Side-chain swaps in a minibinder against a putative homoserine dehydrogenase

The binder covers an exposed strand edge and the neighbouring, largely hydrophobic surface of a putative homoserine dehydrogenase from Gammaproteobacteria. All structures and binding effects described here are computational predictions, not measurements.

Target sequence: MKRINVAICGFGRIGQQIAELLLNRSTYYKQKYQIDARLVGVCNSSSGLIDQEGLQASKWLDKTQYQAGLTEQKFLEQVQADVIIETGPSDYVTGGKGLFYLNYALTHNMNAIAVSKGALVLEGKN

Starting sequence of the 91-residue binder: QLDLEDLTAAELRREAKRRGGKVRRGDFDTPSTSAASFLAFDIAELVADDDSIVISLFPDGELLVLFRVRDEERNRYRFYYVTMPFRGERR

Structure prediction before any mutation:
């Protein structure tokens, strides 16, 4: 069974829904895909939380567990993740903070998933 | 601009063709060998009611873009996905 470490950058409503999805689908992923998908880190614009054995809701809901400054570059360097999920306002997926996480994934042999609302903008393609 | 029923799908289809990619109707049982593709499909289903687009970038430089289109004739949504090479563009 293959283990996949997942980190979420952007931890508002959509980010927390994705975290809940990962926890709720754990058995399904093991049965259907032979994948042990674990949420190992979350961050927002100012702080983050890492647990390489897997986060549960009780921990990410406890604000005293977050480390100030553990975000963006510092967070990505410390979390040992195979997949980075970026969430945020739809207007910066390819030109803002989304581009930062996409570029990091490209240079570090990782998967990146970006959630965007509205029209897709693919910089460097037009 | 946010009318995803026709414009976004047409733009994605044209871009996929320009890059040598493919456009497919999504079913979430489509086989995948990538560790992250099942997450991209599940996230796309999770956010489908918000007219969101999910982009998955794989380490080999391939993009997976998932979106939905309103089927006005059948009063329901249909899901589509597009694969295309990200690194294959000269821009």

At the start, the binder's second strand pairs with the target backbone from Ala112 to Ser116. Its second helix lies across target Ile18, Leu21, Ile85 and Ile113 and reaches target Tyr29 and Tyr33. Swaps always refer to the binder. Each mutant is made from, and compared with, the parent, meaning the best design so far.

Combining p.Arg18Tyr, p.Ser56Phe, p.Leu57Ser and p.Arg91Ala yields a binder predicted to grip the target about as firmly as the parent, which is retained. On the pairing strand, Phe56 gains contact with target Asn111 and Ile113. Ser57 gives up the leucine's contacts with target Leu102 and Leu106 but adds hydrogen bonds at target Asn111 and Ala112. Tyr18 and Ala91 lie off the interface. The binder repositions, and its gains and losses may cancel.

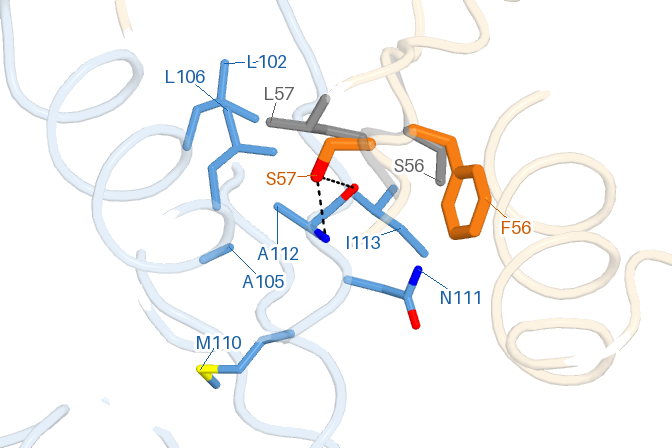
Swaps p.Leu57Ser and p.Ser56Phe near target Leu102, Leu106 and Asn111 to Ile113, with old side chains in gray, new ones in orange and target residues in blue. Here and below, any dashes link polar atoms that lie close in one sampled model; the text follows the consensus of the predictions, so the two can differ.

Once p.Ala35Pro and p.Ala36Ser are introduced, the design becomes a tighter binder in the prediction, and both swaps are carried forward. In the second helix, Ala35 contacts only target Ile4, whereas Pro35 also reaches target Ile35 and Val83 as the binder settles differently. Ser36 keeps the alanine's contact with target Asn111 and adds a hydrogen bond. A nonpolar ring suits the aliphatic patch and a hydroxyl suits the amide, but either swap could be responsible.

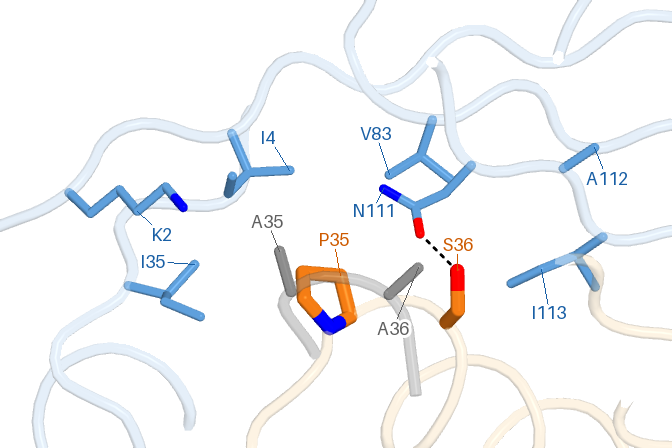
Swaps p.Ala35Pro and p.Ala36Ser near target Ile4, Ile35, Val83 and Asn111.

The mutant with p.Ala9Pro and p.Ser52Ala is predicted to outperform the parent and replaces it. Position 9, in the first helix, stays off the target. Loop residue Ala52 only grazes target Ser116 and Lys117, as the serine does, and now brushes target Val115 too. These contacts do little to explain the gain.

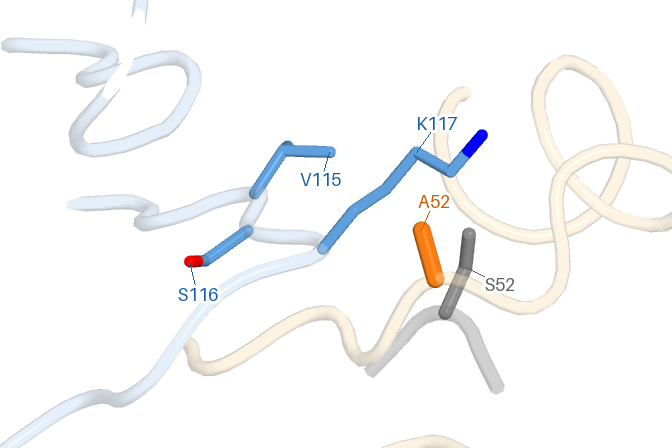
Swap p.Ser52Ala beside target Val115, Ser116 and Lys117.

After p.Arg13Leu, p.Lys17Arg, p.Asp29Pro and p.Arg70Phe, the predicted affinity is higher, and this mutant becomes the parent. The swaps lie in the first helix, a loop and the third strand, and none of these positions holds a lasting target contact before or after. Even the starting salt bridge from binder Asp29 to target Lys32 is already absent in the parent. Any benefit is presumably indirect, perhaps through the binder's fold.

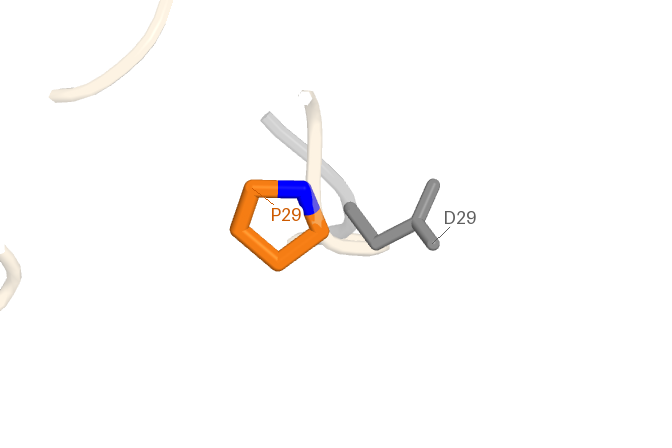
Swap p.Asp29Pro, with no target residue close enough to be drawn.

Pairing p.Ser56Phe with p.Phe58Val yields a binder expected to grip the target far less firmly, and both swaps are dropped. Phe56 again lies against target Asn111 and Ile113, while Val58 skims target Asn111, replacing a ring with no stable target contact. Binder Pro35 loses target Ile4, Val83 and Asn111, the patch it occupies in this parent. Since Phe56 appears earlier without a net penalty, suspicion falls on Val58, although the backgrounds differ.

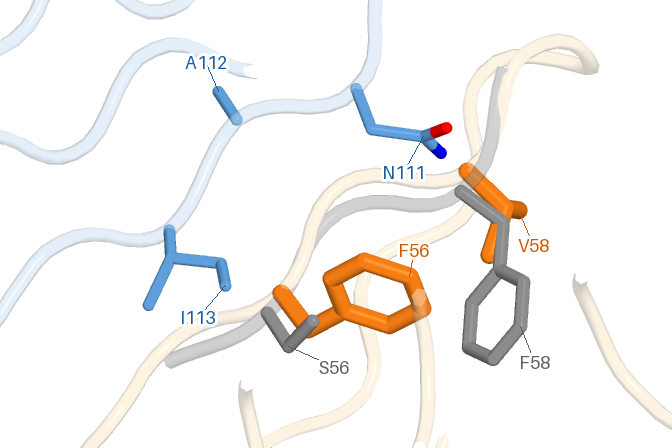
Swaps p.Ser56Phe and p.Phe58Val beside target Asn111, Ala112 and Ile113.

With p.Phe38Met, p.Ala40Ile, p.Leu57Tyr and p.Pro59Tyr introduced, the design becomes a much weaker predicted binder and is discarded. No reliable placement on the target emerges, so the new contacts are unknown. In the parent, Phe38 meets target Tyr29, Tyr33 and Ile35, Ala40 grazes target Ile113, Leu57 covers target Leu102 and Leu106, and Pro59 meets target Asn109 and Asn111. Enlarging three of these side chains may crowd the interface.

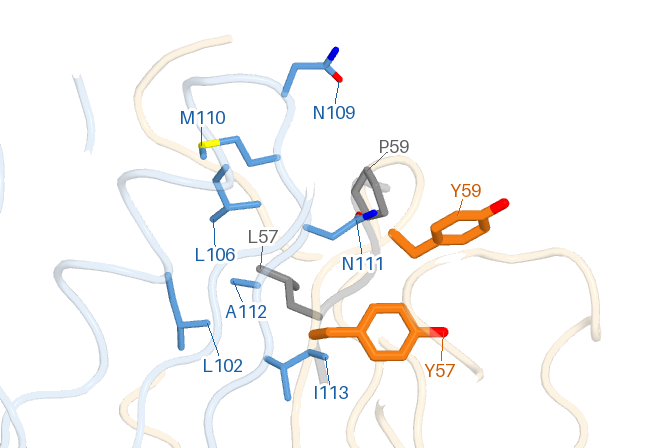
Swaps p.Leu57Tyr and p.Pro59Tyr near target Leu102, Leu106, Asn109 and Asn111.

Carrying p.Asp3Arg and p.Phe58Val, the binder is predicted to underperform the parent by a wide margin, so the parent stands. Position 3, in the N-terminal loop, stays clear of the target with either charge, and Val58 again only skims target Asn111. The binder moves, with Pro35 losing target Val83 and Asn111, and Phe86 losing target Leu102. Phe58 may support the binder's own structure in a way that the smaller valine cannot.

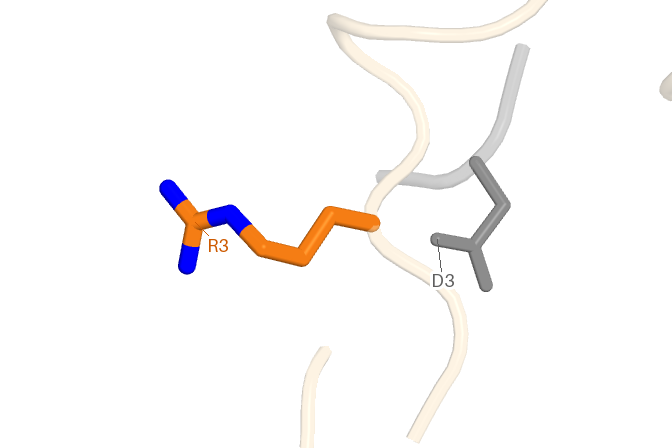
Swap p.Asp3Arg, with the old binder laid onto the new pose and no target residue close enough to be drawn.

After p.Ile43Ala and p.Phe58Val, the computed affinity is much lower, and neither is kept. The mutant cannot be placed on the target with confidence. In the parent, Ile43 extends from the second helix into a cluster formed by target Ile18, Ile85 and Ile113, which a methyl group would fill poorly. Val58 accompanies other large losses, however, so the alanine's share is uncertain.

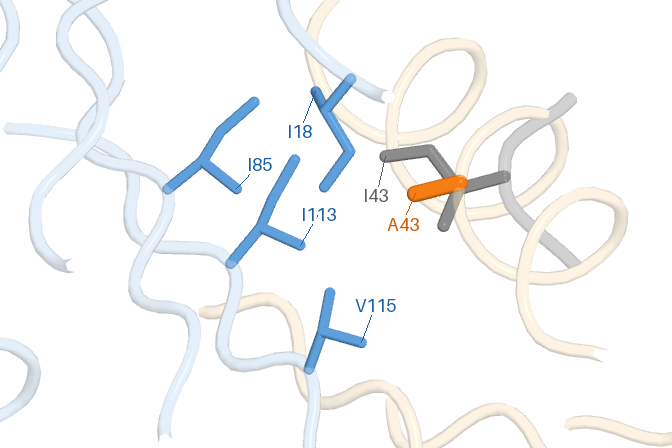
Swap p.Ile43Ala near target Ile18, Ile85, Ile113 and Val115.

Together, p.Asp3Arg and p.Leu57Phe yield a binder modelled to grip far less firmly than the parent, which stays. Arg3 brushes target Tyr92. Phe57 keeps the backbone hydrogen bond to target Ala112, but its side chain meets target Leu102 and Ala112 instead of Leu102 and Leu106. Binder Pro35 and Phe86 also lose contacts. The rigid ring may fit less well than leucine, though the charge reversal could equally be responsible.

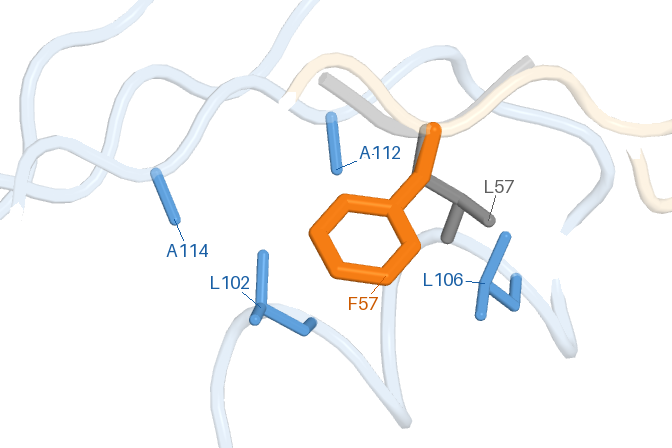
Swap p.Leu57Phe near target Leu102, Leu106, Ala112 and Ala114.

Once p.Asp3Leu and p.Phe38Ala are in place, the design is a weaker binder by prediction and is set aside. Leu3 lightly touches target Leu120 and Glu123. Ala38 retains target Tyr33 but no longer reaches target Tyr29 or Ile35. Binder Pro35 and Leu39 gain contacts with target Ile35 and Leu22, respectively, but these probably do not replace a ring nestled between tyrosines.

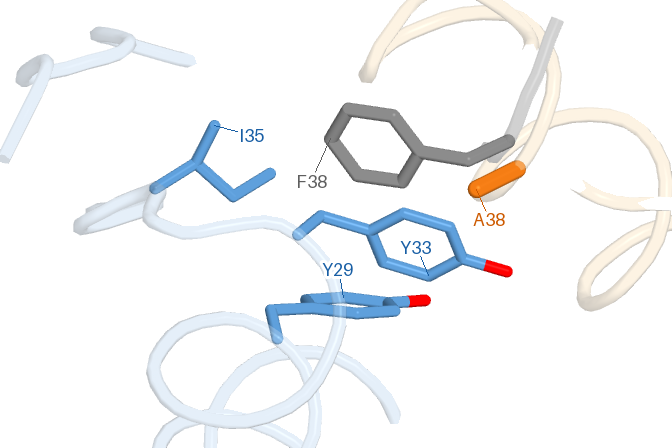
Swap p.Phe38Ala beside target Tyr29, Tyr33 and Ile35.

The mutant bearing p.Gln1Glu, p.Leu2Trp, p.Ser36Leu and p.Phe86Asp falls far short of the parent in the prediction and is not adopted. Glu1 loses target Lys125, and Trp2 leaves target Leu99 to graze target Leu106. Leu36 still touches target Asn111 but lacks the hydroxyl for a hydrogen bond. Asp86, a charged loop residue, abandons the nonpolar target Leu102 and Leu106. The binder also changes position, and the cost cannot be assigned to one swap.

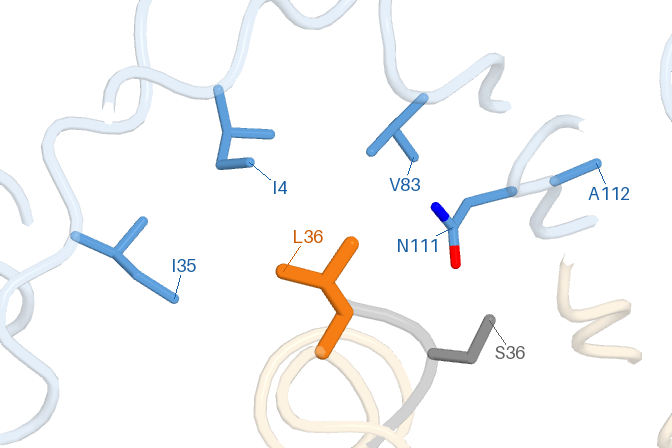
Swap p.Ser36Leu near target Ile4, Ile35, Val83 and Asn111.

Following p.Leu46Ala and p.Ile55Val, the predicted affinity is lower, and the parent remains. Helix residue Leu46 rests against target Gln17 and Ile18, whereas Ala46 scarcely reaches Gln17, and neighbouring binder Val47 loses target Val115. On the strand, Val55 preserves both the backbone bond to target Ala114 and the contact with target Leu120. The shortened helix side chain is therefore the likelier cause.

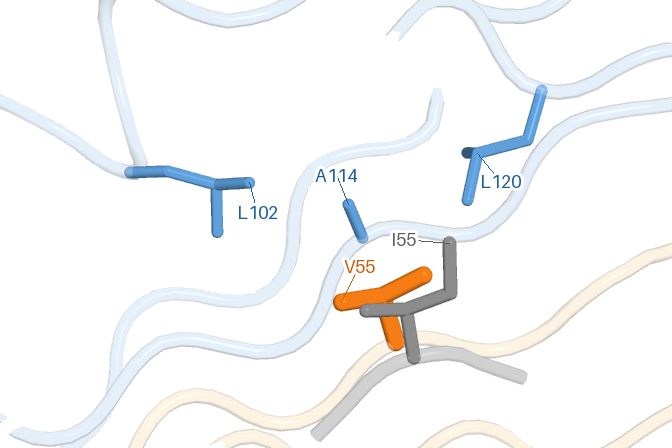
Swap p.Ile55Val near target Leu102, Ala114 and Leu120.

Combining p.Asp3Arg and p.Leu63Ala gives a binder expected to hold the target much less firmly, and it is rejected. Arg3 now forms a salt bridge with target Glu123, but binder Pro35 loses target Val83 and Asn111, and Phe86 loses target Leu102. Position 63, in the third strand, is off the interface, so shortening it may loosen the fold. Arg3 is also suspect, having accompanied a large predicted loss with each partner.

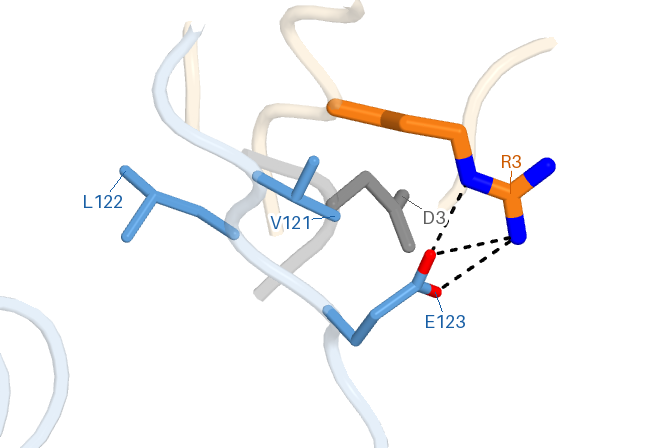
Swap p.Asp3Arg near target Val121, Leu122 and Glu123.

When p.Leu2Val, p.Phe38Pro, p.Asp50Gly and p.Leu57Phe are introduced, the design becomes a far weaker binder in the model, leaving the parent in place. Val2 loses target Leu99, and Pro38, which may distort the helix, keeps only target Tyr33. Gly50 forfeits the loop's salt bridge with target Arg13 and its contact with target Lys117. In the repositioned binder, Phe57 reaches both target Leu102 and Leu106, so the ring can be accommodated there, though it does not rescue this combination.

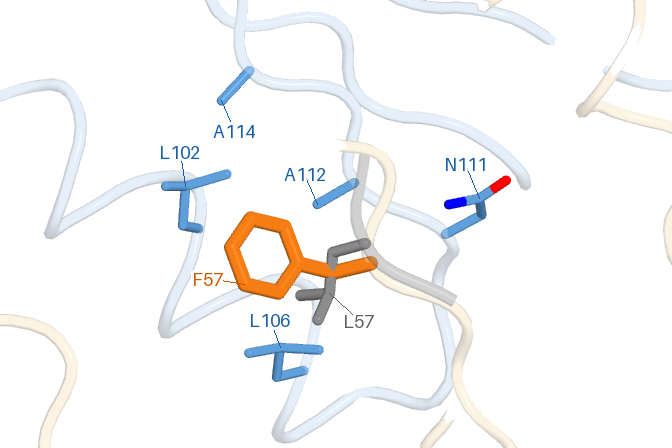
Swap p.Leu57Phe near target Leu102, Leu106, Asn111 and Ala112.

With p.Phe38Tyr and p.Phe58Glu, the binder is predicted to underperform the parent and is not kept. Tyr38 contacts target Tyr33 but loses target Tyr29 and Ile35, suggesting that even an added hydroxyl disturbs the fit. Glu58 gains a hydrogen bond to target Asn111, while binder Pro35 loses that residue and target Val83. The new bond may come at the expense of the helix's seating.

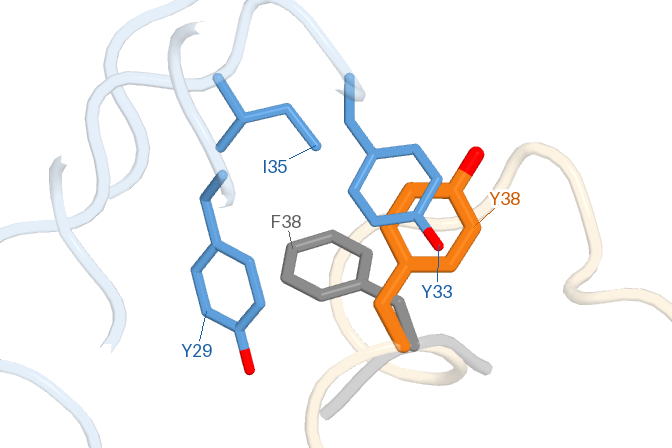
Swap p.Phe38Tyr beside target Tyr29, Tyr33 and Ile35.

After p.Pro35Tyr and p.Asp50Glu, the modelled affinity is lower, so the parent is unchanged. Tyr35 keeps target Ile4 and Val83 and exchanges target Asn111 for Ile35. The longer Glu50 forms salt bridges with both target Arg13 and Lys117. Binder Leu39 moves from target Tyr29 to Leu22 and Ile113, and Phe86 loses target Leu102. The bulky tyrosine may displace the helix, but the contacts do not settle the cause.

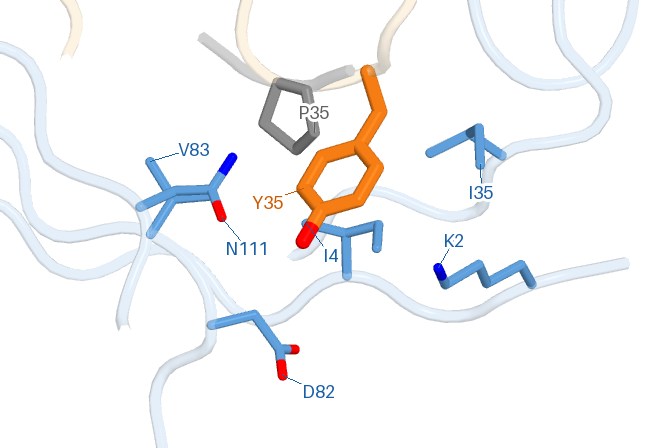
Swap p.Pro35Tyr near target Ile4, Ile35, Val83 and Asn111.

Adding p.Leu2Ile and p.Gly88Val yields a binder predicted to grip far less firmly, and both are dropped. Ile2 leaves target Leu99 and merely brushes target Leu122. Val88 gains target Leu106, which the glycine does not contact, but the binder slides, and Phe86 and Pro35 lose part of their footing. Either branched side chain may restrict its loop unfavourably.

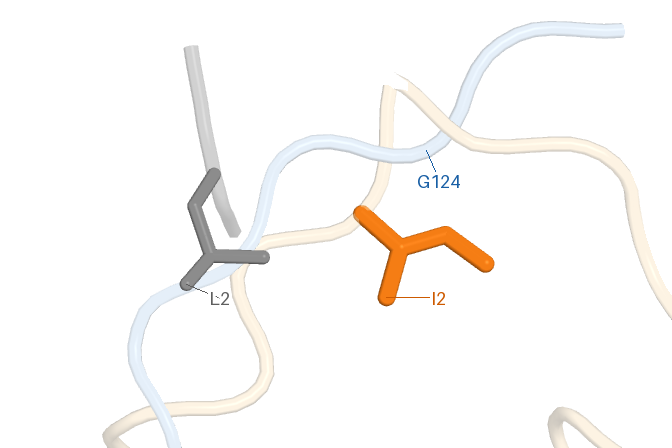
Swap p.Leu2Ile near target Gly124, with the old binder laid onto the new pose.

Once p.Ser32Thr, p.Phe38Gln, p.Asp51Asn and p.Phe58Glu are introduced, the design is a weaker predicted binder and does not displace the parent. Loop residues Thr32 and Asn51 give up only faint contacts, with target Tyr33 and with target Ser116 and Lys117, respectively. Polar Gln38 keeps only target Tyr33. Glu58 again bonds to target Asn111 while binder Pro35 withdraws from it in an altered pose. Removing the two phenylalanines is a plausible cause.

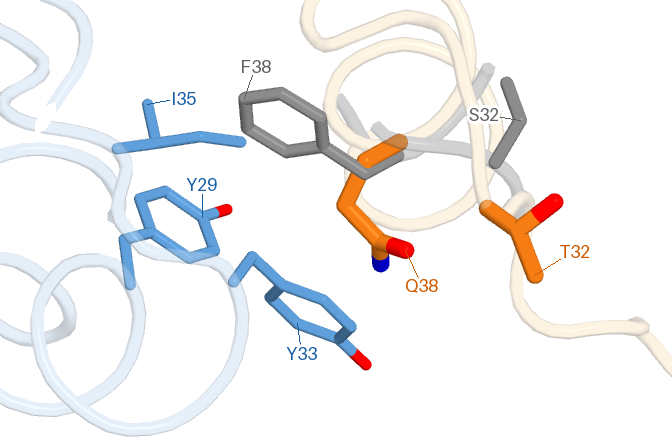
Swaps p.Phe38Gln and p.Ser32Thr near target Tyr29, Tyr33 and Ile35.

The mutant with p.Leu7Phe and p.Phe86Ile is computed to perform far below the parent, which is retained. Loop residue Phe7 extends the leucine's glancing contact with target Gly118 to Ala119 and Leu120. Ile86 holds target Leu106 but loses target Leu102, and binder Pro35 again leaves target Val83 and Asn111. Hydrophobicity alone may not suffice at position 86, where the ring spans both leucines.

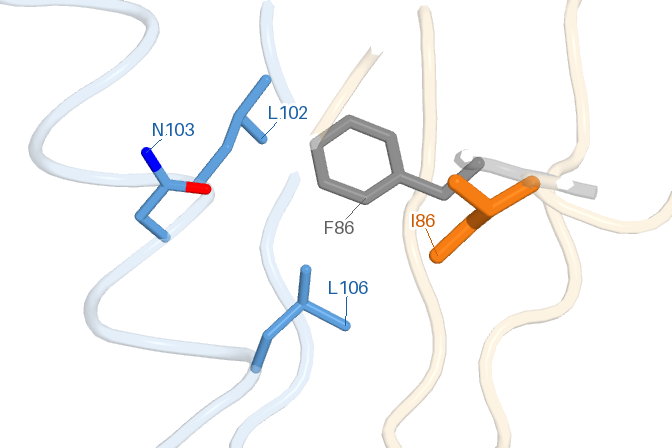
Swap p.Phe86Ile near target Leu102, Asn103 and Leu106.

The best design overall is the fourth mutant, which carries p.Ala9Pro, p.Arg13Leu, p.Lys17Arg, p.Asp29Pro, p.Ala35Pro, p.Ala36Ser, p.Ser52Ala and p.Arg70Phe. It is predicted to bind far better than the starting design, with a confidently modelled interface.

Final sequence: QLDLEDLTPAELLREARRRGGKVRRGDFPTPSTSPSSFLAFDIAELVADDDAIVISLFPDGELLVLFRVFDEERNRYRFYYVTMPFRGERR

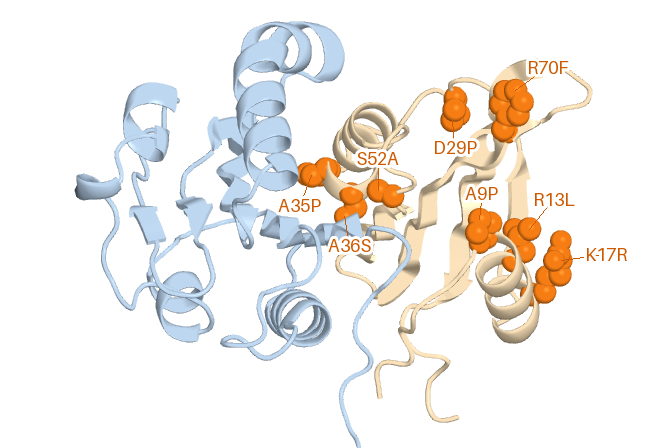
The whole final complex, with the target in pale blue, the binder in pale orange and side chains that differ from the start as orange spheres.

The predictions favor a binder that pairs its backbone with the target strand through positions 53, 55 and 57 and lays a nonpolar helix face alongside. That face uses compact Pro35 against target Ile4 and Val83, Phe38 between target Tyr29 and Tyr33, and large aliphatic side chains at 43 and 46 around target Ile18. Binder Leu57 and Phe86 cover target Leu102 and Leu106, while Leu2 meets target Leu99. Polar partners complete the interface: a small hydroxyl at 36 for target Asn111, and acids at 42 and 50 for target Arg25 and Arg13, although position 42 is never varied.

Because the swaps come in groups, these preferences are inferences. The predictions argue against shortening the hydrophobic anchors, replacing Phe38 or Phe86, adding aromatic bulk at 35 or 57, and placing arginine at 3. They also favor keeping Phe58, despite its lack of a stable target contact. An extra hydrogen bond or salt bridge is best avoided when it comes with a loss of existing packing, especially around binder Pro35 and Phe86.